Client: My target is the low molecular weight protein-tyrosine-phosphatase from Tepidiphilus. What chemical problem does the site pose?

Consultant: It mixes exposed aromatic and aliphatic side chains with many arginines, so a binder has to cover greasy patches while accommodating the positive charges beside them. All structures and outcomes here are computed, and none has been measured.

Client: The target sequence is: MSLPFHSLLTVCTGNICRSPAAEALLRARLPQTFRVGSAGLGALVGQSMDETTRRVMQRRTGVDHPNHRAQQLVEPILRAFELILVAEAAQRDEILGRWPFVRGRVFLITQWTDRSDVIDPYRQPEEIHEQCLIQVETAVESWASRLGVK

My starting design, a 70-residue minibinder, is: MTDPGDISREEFKTRLGRRLDALPGLSDEELEELRRDVLENVKDDPEYEEAVEEVFERKKARREARRRAA

Co-folded model of the target and the binder:
Amino acid sequence: MSLPFHSLLTVCTGNICRSPAAEALLRARLPQTFRVGSAGLGALVGQSMDETTRRVMQRRTGVDHPNHRAQQLVEPILRAFELILVAEAAQRDEILGRWPFVRGRVFLITQWTDRSDVIDPYRQPEEIHEQCLIQVETAVESWASRLGVK
Amino acid sequence: MTDPGDISREEFKTRLGRRLDALPGLSDEELEELRRDVLENVKDDPEYEEAVEEVFERKKARREARRRAA
Repeated sequence: MSLPFHSLLTVCTGNICRSPAAEALLRARLPQTFRVGSAGLGALVGQSMDETTRRVMQRRTGVDHPNHRAQQLVEPILRAFELILVAEAAQRDEILGRWPFVRGRVFLITQWTDRSDVIDPYRQPEEIHEQCLIQVETAVESWASRLGVK
Repeated sequence: MTDPGDISREEFKTRLGRRLDALPGLSDEELEELRRDVLENVKDDPEYEEAVEEVFERKKARREARRRAA
């Protein structure tokens, strides 16, 4: 059984700031043939997107994610996506150590920009959420280019 | 004891090749960076290292051939 090749899962810790922002922006930027989801390594299961992150994302991009509900990263979710995009290098290392079957499928969100960790804005001032969104917006555009999307 | 999460060498090669085909916008330098990243992910397994090298060599050759034909 082959995975959908146009499928991306974004991952951070809580799945309420960085990964749902990346998910929403990827979904908005890529053709509908791409399947996009998100999950967290220590998810705040059932919570909606962080209000400050959501407000900043909407203000900067016009994109909203009102129906997001945080979900825990588990093996069935990992198996459902071809490309796994993580907010931090440590998260990549954790996923590879726990689920070796994803070898070669795990990338940084910032893989094609500067390979830095995406700053965690949770419970931080709005300026930090803006820095986070700038990183994610830039990263999303870099992914669209490498995926051959104009 | 067999790890139930592992895939065969040939299945790994097939999926890696399809993944590279899904990223047509990589520069040559980015393709090389990806090769190094994937090798690091499999560095403890010589058979998987060899599989990675085969897939990337084939991909580089196909890209070069397309550039000459264009």

Tell me what mutating the binder from R to P at position 15, L to Y at 34 and V to I at 38 does to affinity for the target.

Consultant: It lowers predicted affinity sharply, leaving no reliable docked arrangement. In the first helix, R15 forms a salt bridge with target E82. In the second, L34 and V38 rest against target F107 and G104. Proline may disrupt the helix and the larger side chains may crowd the interface, but I can't separate these effects.

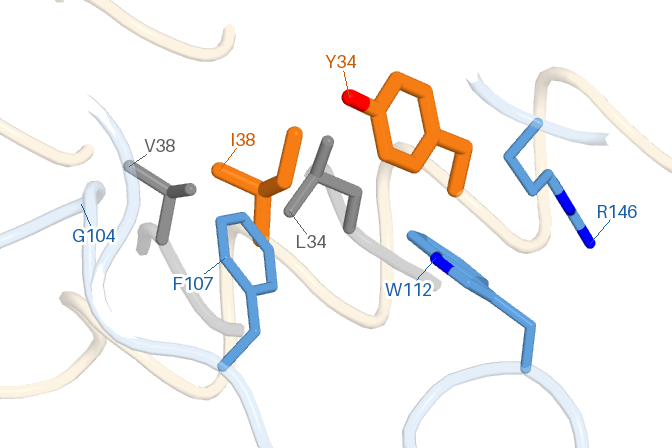
L to Y at position 34 and V to I at 38 near target G104, F107, W112 and R146, with old side chains gray, new ones orange and target residues blue. Dashes in these pictures mark polar contacts in a single prediction; the text goes by what most predictions agree on, which may be fewer bonds.

Client: What's the likely effect of E to Y at position 30?

Consultant: Likely a large loss in binding, with no dependable placement. Binder E30, in the second helix, lies against target W112 and pairs with target R146. Tyrosine removes the negative charge and adds bulk, and either could be the trouble.

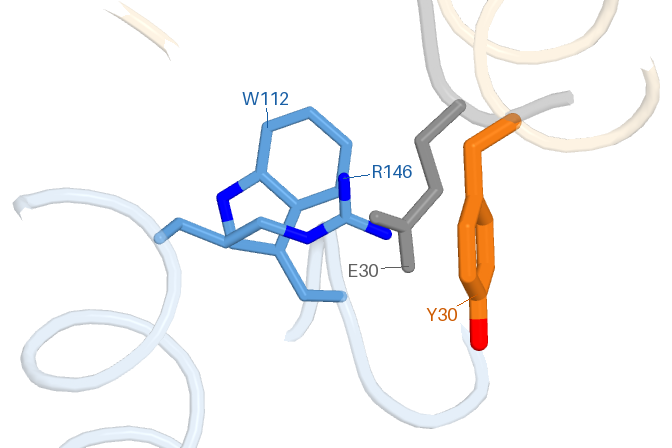
E to Y at position 30, with target W112 and R146.

Client: How would F to I at position 12, L to N at 23 and D to R at 37 change the interaction with the target?

Consultant: They would weaken it greatly in the prediction, which finds no convincing complex. Binder F12 only grazes target R103, but L23, in the loop after the first helix, covers target R146 and L147. Binder D37 hydrogen-bonds to target Q111 and pairs with target R115, which an arginine would probably repel. The mutations share the suspicion.

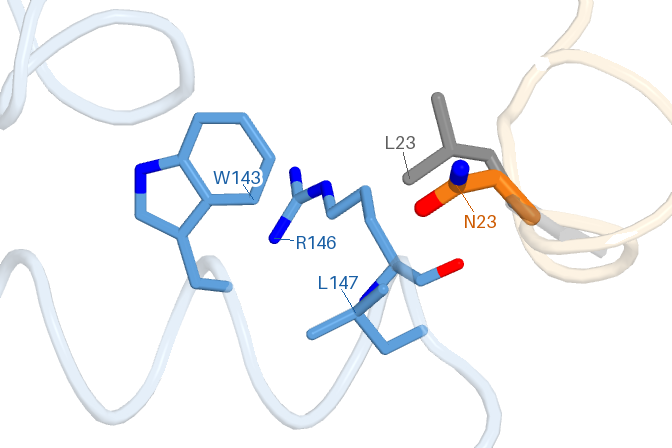
L to N at position 23, laid onto the earlier design's pose, with target W143, R146 and L147.

Client: Tell me what L to Q at position 23 does to affinity on its own.

Consultant: It lowers predicted affinity steeply, and the docking becomes uncertain. A polar amide is presumably a poor substitute for leucine against target L147 and the hydrocarbon stem of target R146.

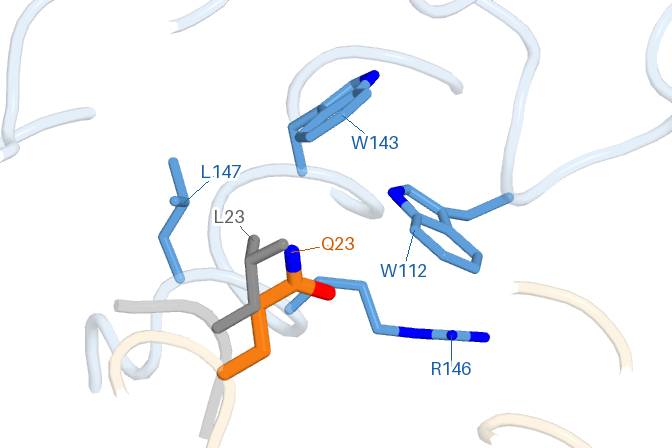
L to Q at position 23, with target W112, W143, R146 and L147.

Client: What's the likely effect of L to Y at position 23?

Consultant: Likely a large loss in binding, again without a trustworthy fit. Tyrosine offers plenty of nonpolar surface to target R146 and L147, so I infer that leucine's size and shape matter too.

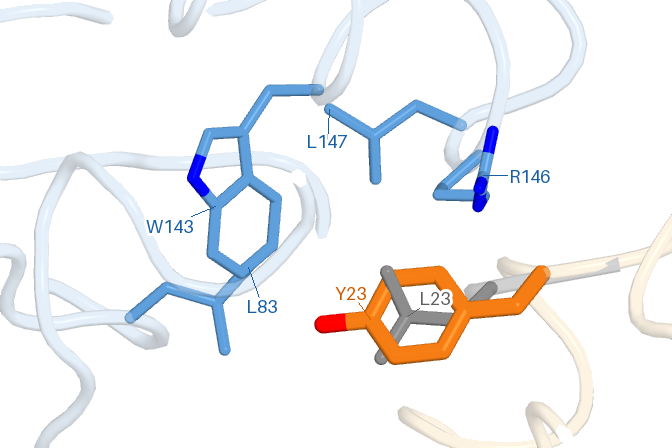
L to Y at position 23, with target L83, W143, R146 and L147.

Client: How would L to M at position 34 change the interaction?

Consultant: It would strengthen it, by prediction. Both residues lie against target F107, so the contacts alone don't explain the gain. Flexible, unbranched methionine may settle more comfortably on the ring. This mutant becomes the best design so far, and we build on it.

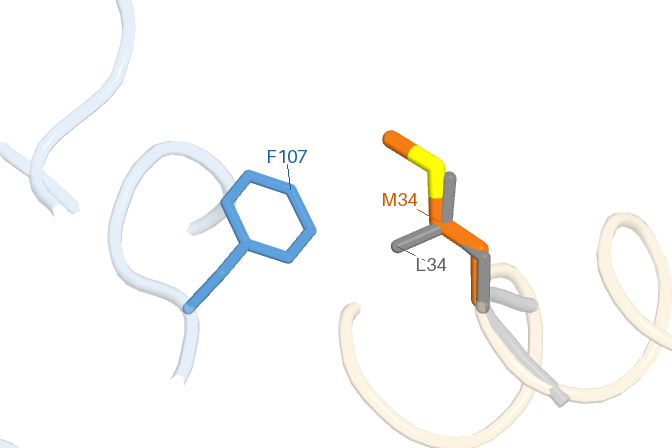
L to M at position 34, with target F107.

Client: Tell me what R to V at position 15 with M to F at 34 does to affinity.

Consultant: It lowers computed affinity severely, with no credible binding mode. Valine cannot make binder R15's salt bridge to target E82, and a rigid ring may fit target F107 poorly. Both aromatics tried at 34 come with a mutation at 15, so neither position can be singled out.

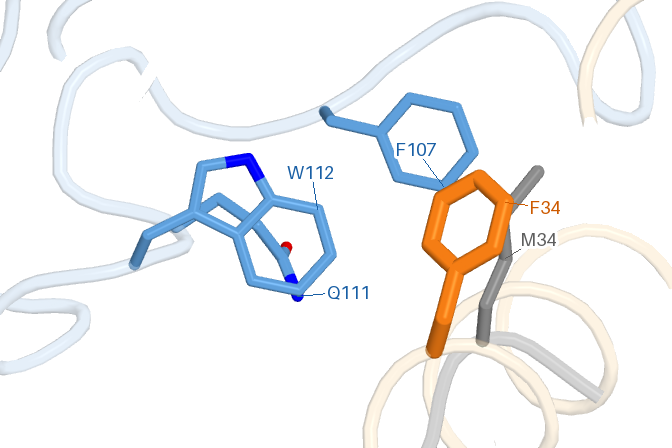
M to F at position 34, with target F107, Q111 and W112.

Client: What's the likely effect of P to Y at position 4, V to P at 38 and N to Y at 41?

Consultant: Likely a large loss in binding, with the placement unresolved. Binder P4, in the opening loop, skims target P100, F101 and R103. Binder V38 sits on target G104, and N41 hydrogen-bonds to that glycine's backbone while touching target L96 and R103. Proline could distort the second helix, and tyrosine could displace that bond.

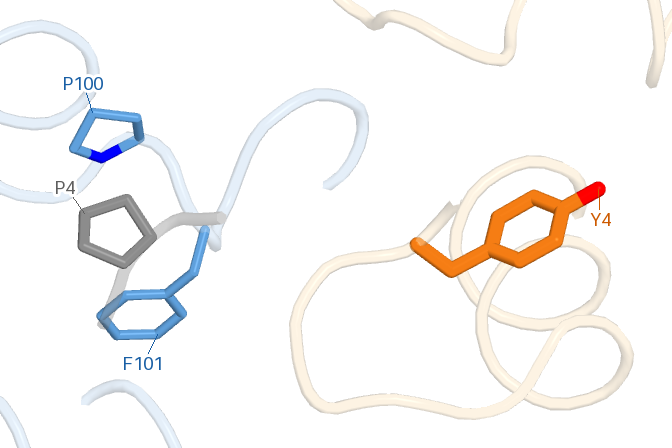
P to Y at position 4, laid onto the earlier design's pose, with target P100 and F101.

Client: How would R to I at position 19, L to A at 26 and E to D at 30 change the interaction?

Consultant: They would strengthen the modelled interaction, and all are carried forward. In the first helix, I19 keeps R19's packing against target L83 and R105. It gives up bonds to target E82 and G104, but also removes a positive charge beside target R105, which may help. In the loop, A26 largely abandons L26's contacts with target W112 and R146, while binder D30 preserves both the packing and the salt bridge there.

Elsewhere, binder R18 now pairs with target E82, binder D6 pairs with target R103, and binder I7 meets target F101. Binder N41 loses its hold on target R103 and G104. No single mutation can take the credit.

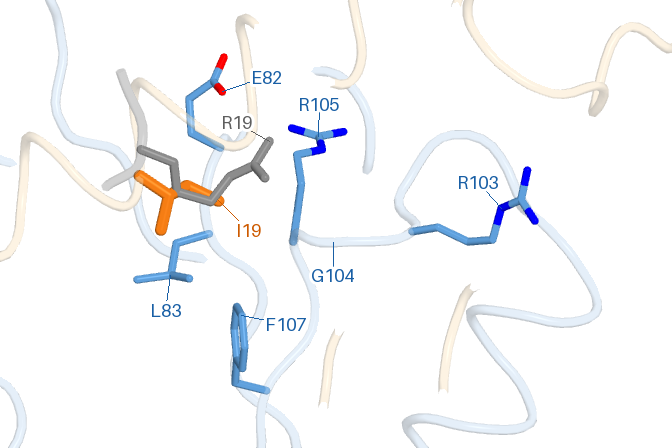
R to I at position 19, with target E82, L83, R105 and F107.

Client: Tell me what N to Q at position 41 with Y to L at 48 does to affinity.

Consultant: It raises predicted affinity, so we keep both. Binder Q41 still touches target L96 and adds hydrogen bonds to the backbone of target G104 and V106, plausibly through its longer reach. In the third helix, L48 mostly relinquishes tyrosine's contact with target R103. Binder P4 also gains a backbone hydrogen bond with target R79. Glutamine is the appealing explanation, though it isn't isolated.

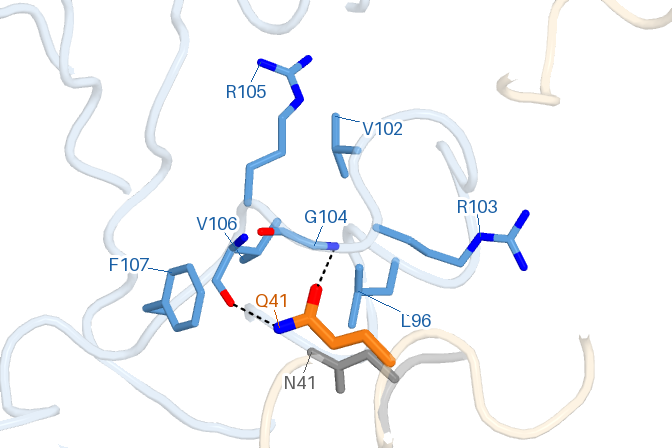
N to Q at position 41, with target L96, G104 and V106.

Client: What's the likely effect of G to W at position 5 with Q to L at 41?

Consultant: Likely a large loss in binding, and the binder docks differently. Binder G5 makes a backbone-to-backbone hydrogen bond with target F101, whereas W5 leans on target P100 and R103. Leucine's side chain cannot make glutamine's hydrogen bonds, and it ends up among target L3, F107, W112 and W143. These greasy contacts apparently don't compensate for the original fit.

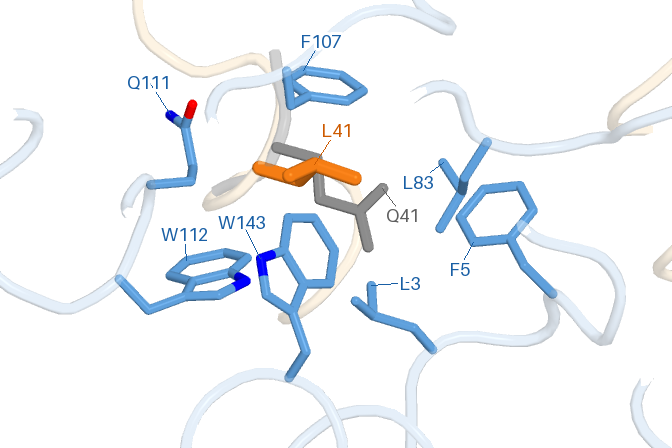
Q to L at position 41, with the old binder laid onto the new pose, near target L3, F107, W112 and W143.

Client: How would F to L at position 12 change the interaction?

Consultant: It likely wouldn't change it. In the best design so far, F12 lies against target R103 from the first helix, and leucine hardly reaches it. That contact seems to contribute little. We stay with phenylalanine.

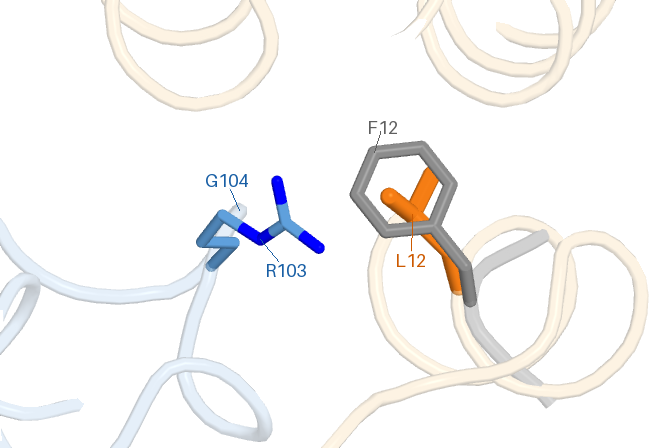
F to L at position 12, with target R103 and G104.

Client: Tell me what A to S at position 22, L to D at 23 and L to M at 48 do to affinity.

Consultant: They lower predicted affinity markedly. Binder position 22 leaves target F5, and D23 touches target R146 but loses L147. Position 48 stays marginal. Binder P24 also loses target L147, and the backbone bonds from binder G5 and G25 to target F101 and R146 disappear. I suspect the aspartate, given the earlier mutants at 23, though serine may contribute.

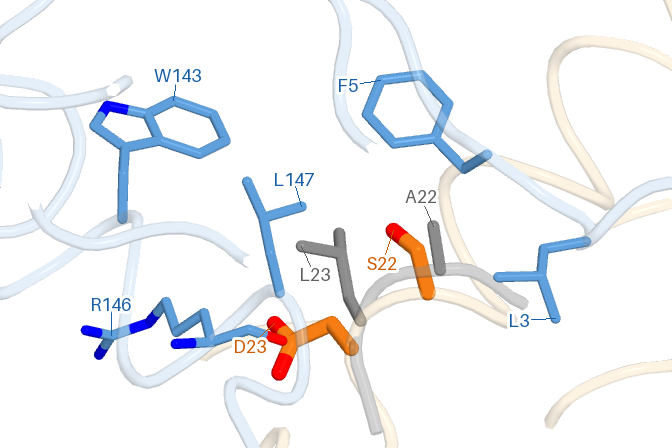
A to S at position 22 and L to D at 23, with target F5, W143, R146 and L147.

Client: What's the likely effect of L to F at position 48?

Consultant: Likely no real change. Either side chain only brushes target R103. Binder I19 gains contact with target L83, while binder G5 loses its bond to target F101. We retain leucine.

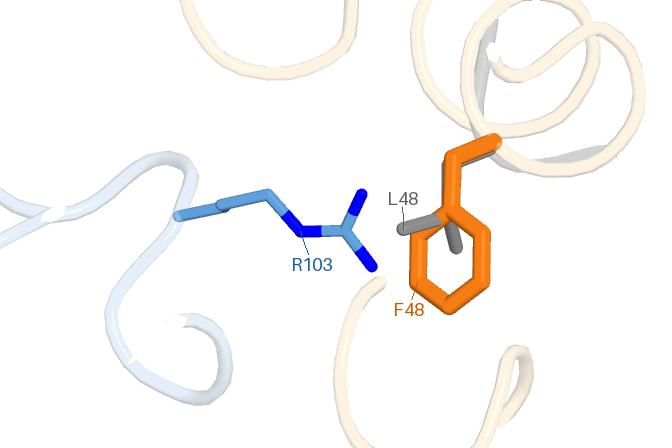
L to F at position 48, with target R103.

Client: How would R to A at position 18, E to D at 32 and R to A at 62 change the interaction?

Consultant: They likely wouldn't change it, so none is adopted. Binder positions 32 and 62 make no lasting target contact. Alanine at 18 forfeits contact with target P4 and the salt bridge to target E82, while binder I19 picks up target L83. That bridge looks dispensable, perhaps because water competes for it.

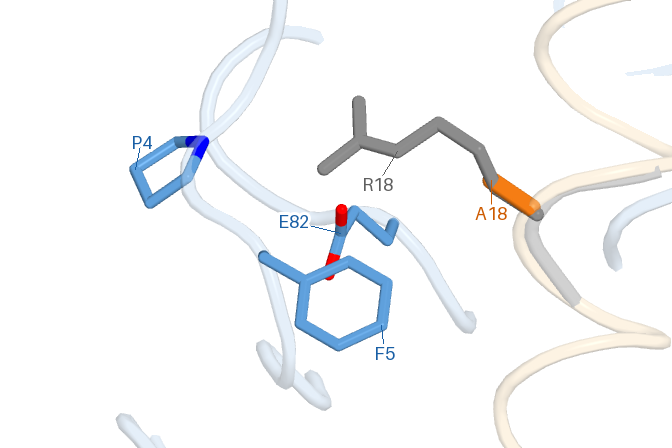
R to A at position 18, with target P4, F5 and E82.

Client: Tell me what D to P at position 21 does to affinity.

Consultant: It lowers predicted affinity drastically. Neither residue steadily touches the target, and only binder P4's bond to target R79 is lost, so the contacts explain little. Proline lacks a backbone NH and may distort the first helix just before the loop carrying binder L23.

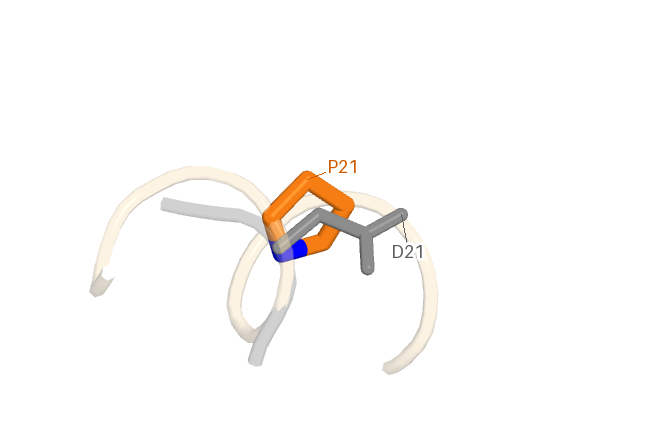
D to P at position 21, with no target residue close enough to be drawn.

Client: What's the likely effect of F to L at position 12, L to A at 23 and L to I at 48?

Consultant: Likely a loss in binding. Positions 12 and 48 scarcely meet target R103, and A23 falls short of target R146 and L147. Binder R18, A22 and P24 lose packing too, although binder I19 and D30 gain some. Since leucine at 12 is neutral alone and 48 is peripheral, alanine is my main suspect.

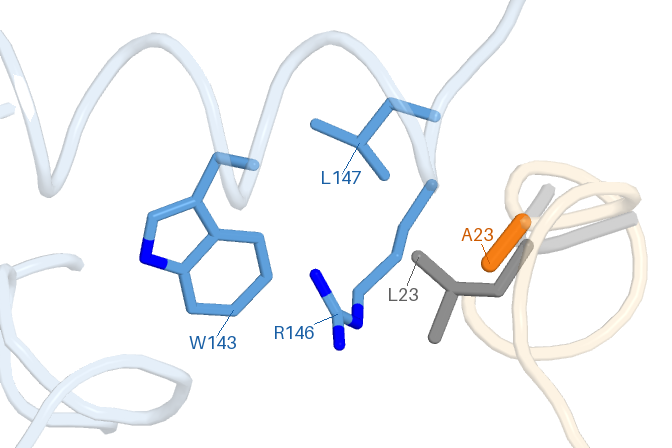
L to A at position 23, with target W143, R146 and L147.

Client: Which design comes out best overall?

Consultant: The one carrying I19, A26, D30, M34, Q41 and L48. It has a confidently modelled interface and is predicted to bind far better than the start.

Its sequence is: MTDPGDISREEFKTRLGRILDALPGASDEDLEEMRRDVLEQVKDDPELEEAVEEVFERKKARREARRRAA

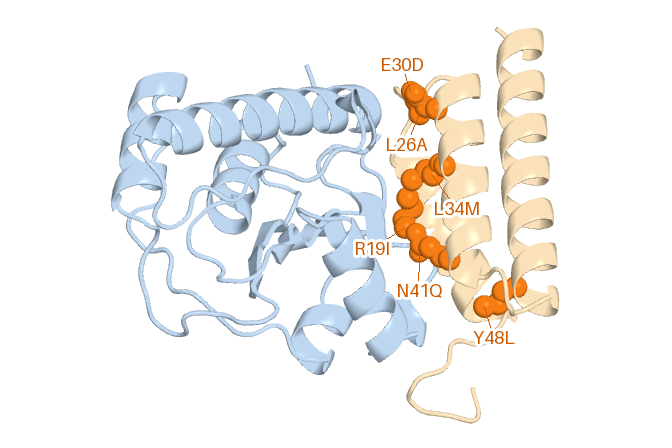
The final complex, with the target pale blue, the binder pale orange and the side chains that differ from the start as orange spheres.

Client: So what does this target want from a binder?

Consultant: The predictions favor leucine at binder position 23 against target R146 and L147, an acid at 30 beside target W112 and R146, and methionine at 34 on target F107. With less direct evidence, they favor a nonpolar residue at 19 by target R105, aspartate at 37 facing target Q111 and R115, and glutamine at 41 reaching the target backbone at G104 and V106. Binder positions 12, 18 and 48 appear more forgiving.

They disfavor proline within the binder's helices, tyrosine at 30, and polar, aromatic or probably undersized replacements at 23.